Binding this target means answering two kinds of surface at once. One is greasy: a helical stretch rich in aromatic and branched side chains, which gains by being hidden from water. The other is polar and largely positive, with lysines and arginines that want negative charge or hydrogen bonds. A binder that serves only one leaves the other unsatisfied.

The target is a Pyridoxamine 5'-phosphate oxidase N-terminal domain-containing protein from the Terrabacteria group. Every structure and every outcome below is a computational prediction; no experiment was used.

The target sequence: MSEPGSFGLLEGHRYMRLTTFRRSGEAVPTTVWFALVEGRAYVFTSANSGKAKRIRNNPHVTLKPSNFRGRPRARSSVEAEARLMDKNEEEMPNRAIDQKYGWQYRLFNYVLGLPKNPPEHVFLELRPTGDPG

The starting binder, a helical miniprotein: EEEFDFEEILKENKDLSEFVKLLLEFAKSHGIDPSSSAFKSFFREFLNVAKEAQTNDYNTVLKLIKKLAKDFPEFSEAFIDLIRYLEEEEEDEE

The two are predicted to dock like this:
């Protein structure tokens, strides 16, 4: 059995390619912000996004560092398990994203909240897929 | 300088005070002189977008942000994530 995976590959990167899977098995890559905290990754996204819906159906995802346009910055990917976090869990991932992205995150959040009927948001918690027994 | 009396702007735009502060932090973190012509134009237009957004729907705000990114390409990378986020709303269709 190999050691559990880690998110070391993602350290120092501003963006990652998060690949989620449709019910058919089709891979759908998206470029996301992320923050690493204590071996886990946290992603801020729309609650109604395709990635959130796909994760609800299939929590297995793959991660790869990328540039802002989504071009991979590594040859290999890390396998992970994703879940949508409850609202009462959001304080820590919110601080982590805020610490990493600062003014961009605050500006992003501010602008997203301005329109009528703003989109709902969710945080994803990503854990490396180990070889759990 | 006098065009960017930021203390006065903050007082006149309390509902957008965090927004104004964030744009100033943007300038500082990138070594941008906030009195530069490019930044002043960008600041004015983005503030106008924020004001328009307060009374408009989601799709209108997306169009305004896309136009802002086109008009100020030197700052557009800051908004690619916002545009991408807004365009991914309701992605899955059946």
């Amino acid at each position: 059995m190999s050691e559990p995976g880690s998110f070391g590959l993602l350290e120092g990167h501003r963006y990652m390619r998060l690949t989620t899977f449709r019910r058919s098995g089709e891979a759908v890559p998206t470029t996301v912000w992320f923050a690493l905290v204590e071996g886990r990754a946290y992603v801020f996204t729309s609650a109604n996004s395709g990635k959130a819906k796909r994760i609800r159906n299939n929590p297995h995802v793959t991660l790869k560092p990328s540039n802002f346009r989504g071009r991979p910055r590594a040859r290999s990917s890390v396998e992970a398990e994703a879940r949508l976090m409850d609202k009462n869990e959001e304080e820590m991932p919110n601080r982590a994203i805020d610490q990493k992205y600062g003014w961009q995150y605050r500006l992003f959040n501010y602008v997203l909240g301005l329109p009528k009927n703003p989109p709902e948001h969710v945080f994803l918690e990503l854990r490396p897929t180990g070889d759990p027994g | 300088e006098e065009e960017f009396d930021f203390e006065e702007i903050l007082k006149e735009n309390k509902d957008l005070s965090e927004f104004v502060k964030l744009l100033l932090e943007f300038a500082k973190s990138h070594g941008i002189d906030p009195s530069s012509s490019a930044f002043k134009s960008f600041f004015r237009e983005f503030l106008n977008v924020a004001k328009e957004a307060q009374t408009n729907d989601y799709n209108t705000v997306l169009k305004l942000i896309k136009k802002l990114a086109k008009d100020f390409p030197e700052f557009s990378e800051a908004f690619i994530d916002l545009i991408r986020y807004l365009e991914e709303e309701e992605e899955d269709e059946e």

In the starting model, the binder's helix 2 lays L22 and F26 against the target's W103, with F19 on L107 and Y110. Helix 3 brings F46 to V111. Helix 5 does the most varied work: L82 and Y85 cover F108 and L112, D81 hydrogen-bonds to Y15 and W33, and E88, E91 and D92 form salt bridges with K51 and R54. Each design below changes the working design, meaning the best one so far.

The first design carries D15N + D81I + L82I + E91K. What this group produces, where the target is concerned, is predicted to be unaltered binding, so the working design stays as it is. N15 keeps its backbone hydrogen bond to Y110. I81 still packs on Y15 and W33 but loses D81's hydrogen bonds, and I82 keeps only F108. K91 gives up the salt bridge with R54, as expected when two positive charges meet. The four effects cannot be separated.

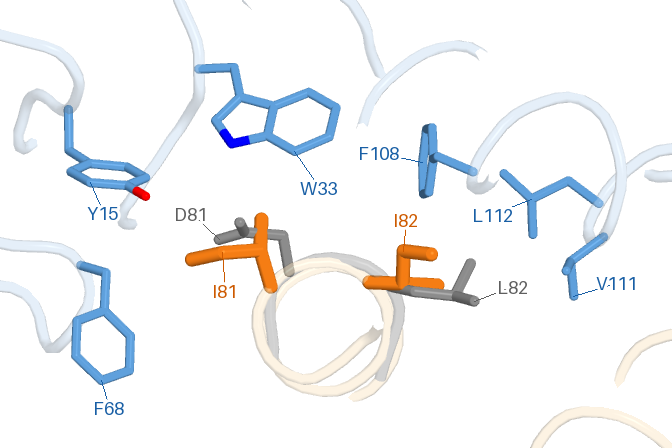
D81I and L82I in close-up, with the old side chains gray, the new ones orange and the target's Y15, W33, F68, F108, V111 and L112 blue. Throughout, dashed lines are the polar contacts of just the one model drawn; the text follows the consensus of the predictions, so the two can differ.

The next design has one mutation, E89V, on helix 5. Against the target, this variant is predicted to perform better than the running best, and it becomes the working design. E89 hydrogen-bonds to the target's S46; V89 drops that bond and packs on P119 instead. A plausible reason is that a greasy side chain suits a proline surface better than a charged one does.

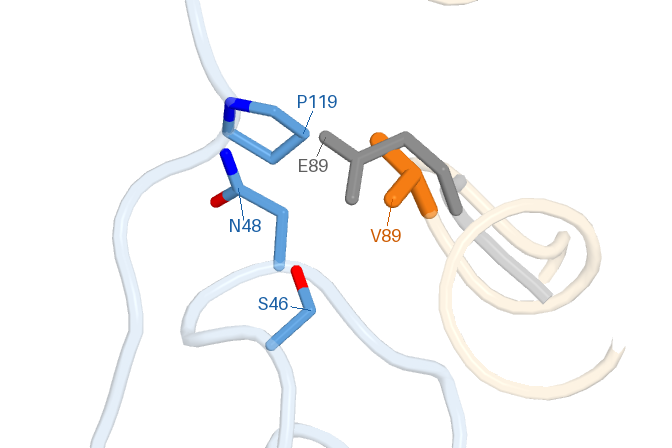
E89V beside the target's S46, N48 and P119.

Y58P comes next, on helix 4. Relative to the running best, it probably binds much worse, and it is dropped. The contacts alone would not suggest this: Y58 packs on P119, while P58 touches both P115 and P119. Elsewhere, F46 loses V111. Proline fits poorly within a helix, so the likely cost is to the binder's own shape.

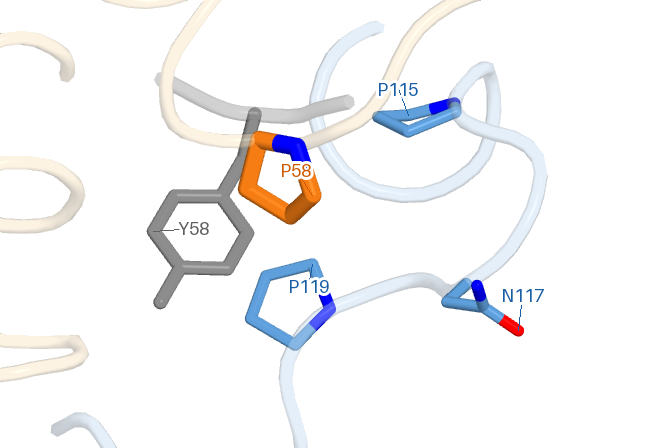
Y58P beside the target's P115, N117 and P119.

Now L82I is made alone, on helix 5. What it produces, where the target is concerned, is predicted to be tighter binding, and I82 is carried forward. L82 packs on F108, V111 and L112; I82 keeps the first two and loses L112. Nearby, L23 gains contact with L107, while E91 loses a hydrogen bond to G50. These contacts don't clearly explain the gain.

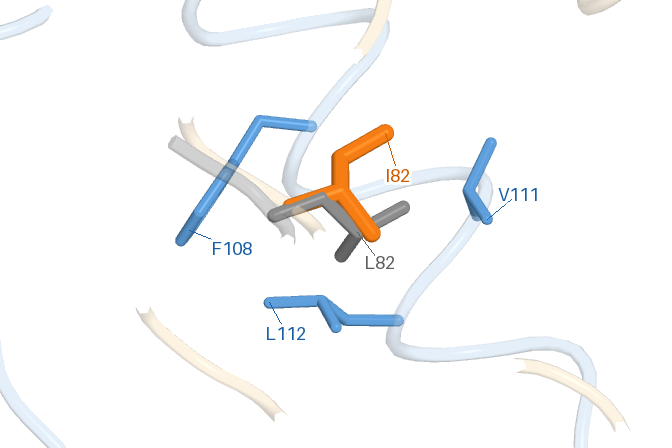
L82I beside the target's F108, V111 and L112.

L22M follows, on helix 2. Against the target, this variant is predicted to perform worse than the running best, so L22 stays. L22 packs on W103, R106 and L107; M22 keeps R106 and L107 but loses the tryptophan. New hydrogen bonds from V89 and E91 do not make up for it. Losing greasy contact with a large aromatic ring is the probable reason.

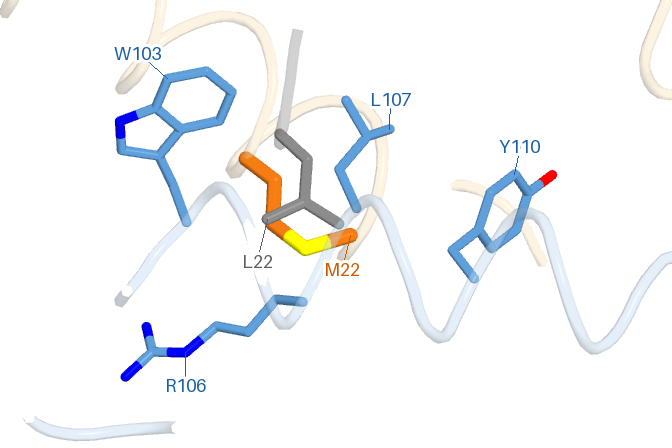
L22M beside the target's W103, R106, L107 and Y110.

The next design combines L22V + A53V + I82V + V89P. Relative to the running best, it probably binds much worse, and none of it is kept. In the working design, L22 covers W103, R106 and L107, A53 meets L114, I82 meets F108 and V111, and V89 meets P119. For the replacements, the model is too uncertain to read any contacts. A proline in helix 5 is a natural suspect, but the group can't show which mutation does the harm.

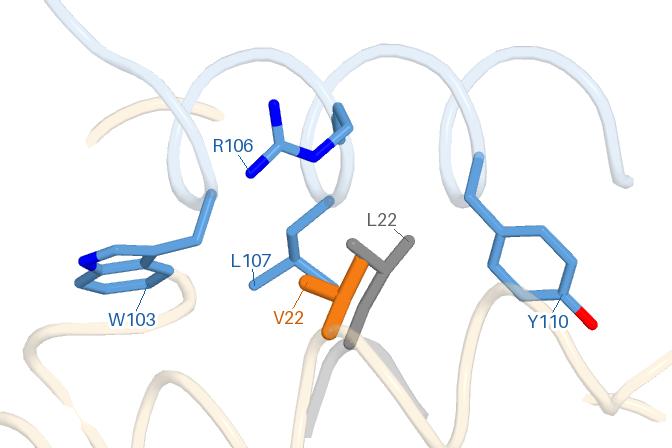
L22V beside the target's W103, R106, L107 and Y110.

E88H tests a charged position on helix 5. What it produces, where the target is concerned, is predicted to be unaltered binding, and E88 is retained. E88 forms a salt bridge with K51. H88 loses it and makes only light contact with S46, N48, S49 and G50. This suggests the salt bridge adds little net binding, perhaps because water already serves both charges well.

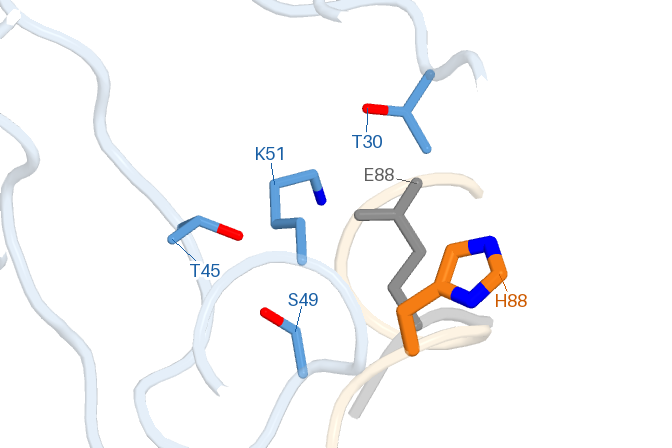
E88H beside the target's T30, T45, S49 and K51.

E88D changes the same position but keeps the negative charge. Against the target, this variant is predicted to perform on par with the running best, and the working design is unchanged. D88 keeps the salt bridge with K51, packs on S49 and adds hydrogen bonds to the backbone of G50. The extra bonds bring no visible benefit, which again suggests that polar contacts here are worth little.

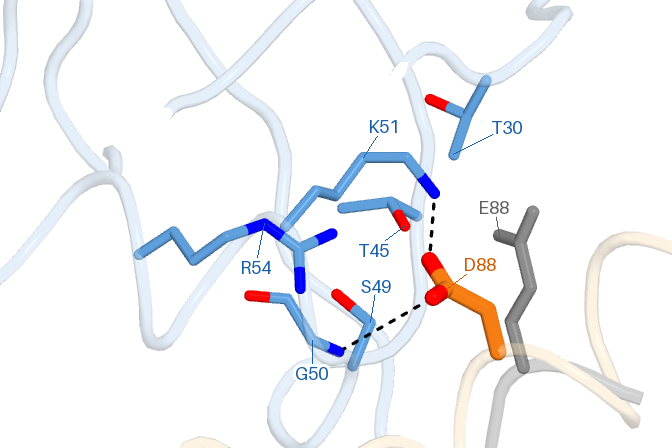
E88D beside the target's T30, T45, S49, G50, K51 and R54.

The next design joins L16S + E77L + L86I + E90A. Relative to the running best, it probably binds much worse, and it is set aside. L16 packs on Y110, which S16 only grazes. L77 gains contact with F68, I86 still packs on L112 as L86 does, and position 90 touches nothing steadily before or after. Replacing greasy L16 with small, polar serine may contribute, but the mutations are not tested apart.

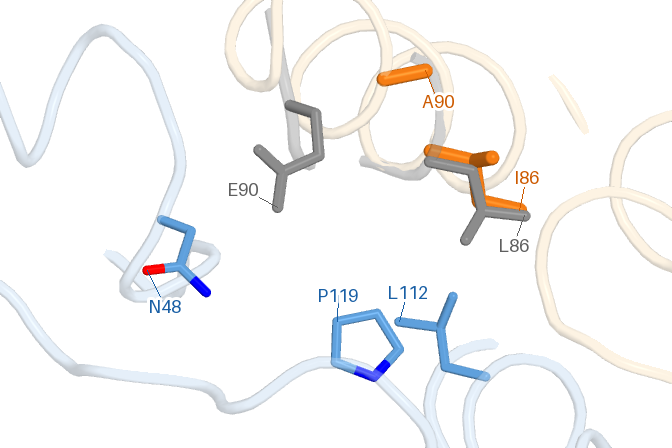
L86I and E90A beside the target's N48, L112 and P119.

R84Y comes next, on helix 5. What it produces, where the target is concerned, is predicted to be weaker binding, so R84 stays. Y84 itself makes the same contacts as R84: it packs on T31 and hydrogen-bonds to the backbone of F68. The differences lie around it. S76 and the backbone of P73 gain hydrogen bonds to R69, and E77 gains one to Y15, but D81 loses its bonds to Y15 and Q104. Those losses may matter more.

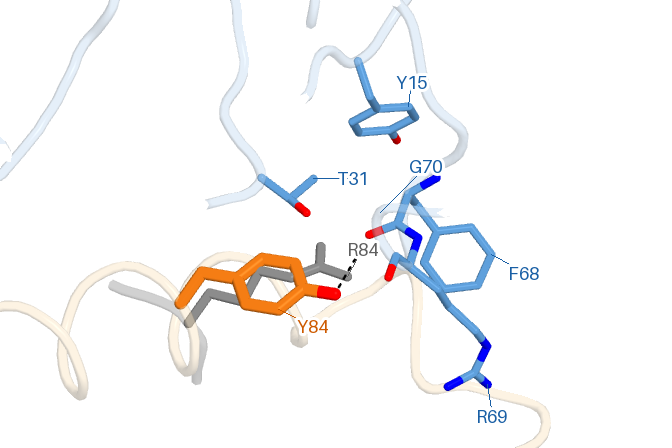
R84Y beside the target's Y15, T31, F68, R69 and G70.

D81E lengthens an acidic side chain on helix 5. Against the target, this variant is predicted to perform on par with the running best, and D81 is kept. D81 hydrogen-bonds to Y15, W33 and Q104 and packs on Y15, W33 and F108. E81 keeps only the packing on W33 and F108. With all three hydrogen bonds gone and no predicted loss, their net value looks small.

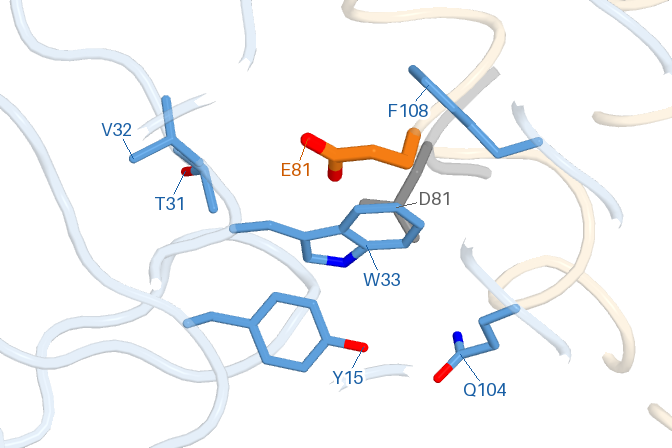
D81E beside the target's Y15, T31, V32, W33, Q104 and F108.

The next design brings together A38S + A50V + D81T + R84Y. Relative to the running best, it is predicted to bind more tightly, and all four mutations enter the working design. S38, like A38, has no steady contact. V50 packs on Y110 and L114, where A50 only brushes L114. T81 keeps the hydrogen bond to W33 and the packing on W33 and F108. Y84 repeats R84's contacts, and the new bonds from P73, S76 and E77 appear again. The larger greasy side chain at 50 may help, but only R84Y has been tried alone, and there it is predicted to hurt.

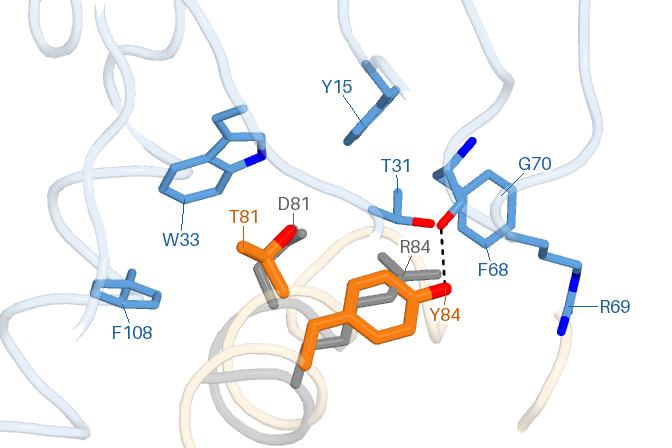
D81T and R84Y beside the target's Y15, T31, W33, F68, R69, G70 and F108.

E18K + F46N + Y58M + I82F follows. What this group produces, where the target is concerned, is predicted to be much weaker binding, and it is discarded. K18 still packs on Y110, as E18 does, and F82 meets F108 and L112. But N46 loses F46's packing on L107 and V111, and M58 keeps only P119 from a tyrosine that also reaches L112, P115, N117 and P118. Lost aromatic surface is a reasonable explanation, though no single mutation can be blamed.

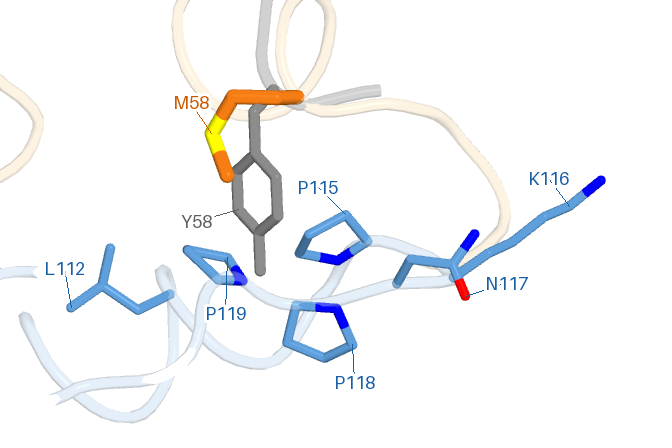
Y58M beside the target's L112, P115, K116, N117, P118 and P119.

E77Y is next, on helix 5. Against the target, this variant is predicted to perform on par with the running best, and E77 remains. E77 hydrogen-bonds to Y15 and packs on Y15 and F68. Y77 keeps that packing, adds Q104 and moves its hydrogen bond to R14. The backbone bond to Q104 survives. One set of contacts seems to replace another of similar worth.

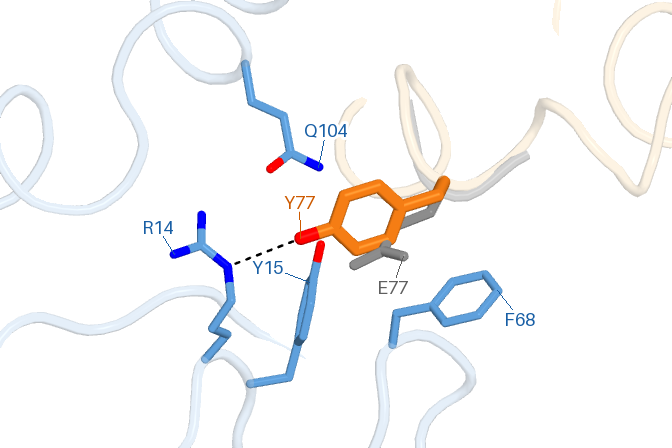
E77Y beside the target's R14, Y15, F68 and Q104.

The next design holds L16G + F19Y + V61T + S76N. Relative to the running best, it probably binds much worse, and the working design stands. G16 loses L16's light touch on Y110. Y19 keeps Y110 but loses L107, T61 makes only light contact, as V61 does, and N76 loses S76's hydrogen bond to R69. Adding a polar group to F19 in a greasy area may be costly, but the four remain entangled.

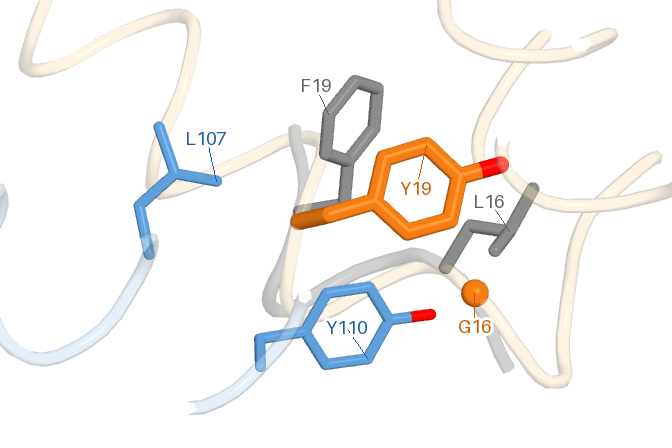
F19Y and L16G beside the target's L107 and Y110.

S76Y tests position 76 alone. What it produces, where the target is concerned, is predicted to be much weaker binding, so S76 stays. Y76 packs on F68 and R69 but loses the hydrogen bond to R69. Further away, F46 loses L107 and A78 loses W103. The tyrosine is probably too bulky for this spot and disturbs the packing around it.

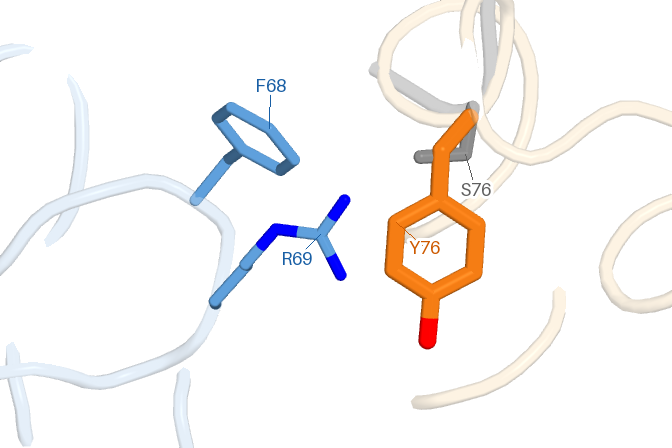
S76Y beside the target's F68 and R69.

T81I swaps a polar side chain for a greasy one on helix 5. Against the target, this variant is predicted to perform on par with the running best, and T81 is kept. T81 hydrogen-bonds to W33 and packs on W33 and F108; I81 loses the bond, keeps the packing and adds V32. Greasy contact gained may balance the hydrogen bond lost.

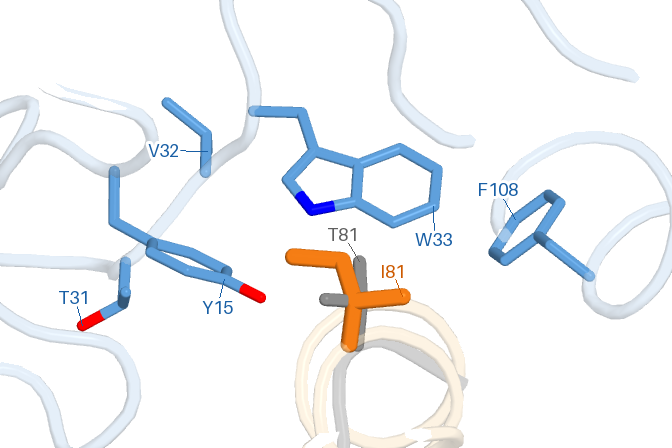
T81I beside the target's Y15, T31, V32, W33 and F108.

The best design overall is therefore the one that adds A38S + A50V + D81T + R84Y to E89V and L82I. It is predicted to bind far more tightly than the starting design.

The final binder sequence: EEEFDFEEILKENKDLSEFVKLLLEFAKSHGIDPSSSSFKSFFREFLNVVKEAQTNDYNTVLKLIKKLAKDFPEFSEAFITIIYYLEEVEEDEE

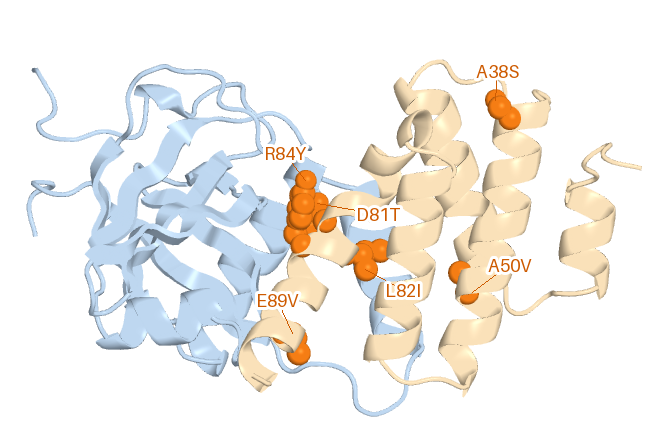
The whole final complex, with the target pale blue, the binder pale orange and the side chains that differ from the start shown as orange spheres.

What the predictions favor, first of all, is a well-filled greasy core. L22 should stay leucine to cover W103, R106 and L107. F19 and F46 look best left as phenylalanines against L107 and its neighbors, and Y58 as a tyrosine along L112 and the proline-rich loop, although F19Y, F46N and Y58M were tried only in groups. At 82, isoleucine is favored over leucine; valine and phenylalanine appear only in losing groups. Valine is favored over glutamate at 89, though its contact with P119 is not steady in the final model. Valine at 50 is promising but never isolated.

The polar edge is more forgiving. Positions 77, 81 and 88 each accept quite different side chains with little predicted change, so a new hydrogen bond or salt bridge there is no guarantee of tighter binding. Position 84 depends on its surroundings: tyrosine is predicted to hurt alone, yet belongs to the best design. Position 76 wants to stay small, as serine near R69.

The predictions advise against proline in helix 4, and give reason for caution about it in helix 5. They also warn against bulk at 76 and, less certainly, against polar or shrunken side chains where the binder meets the target's greasy helices.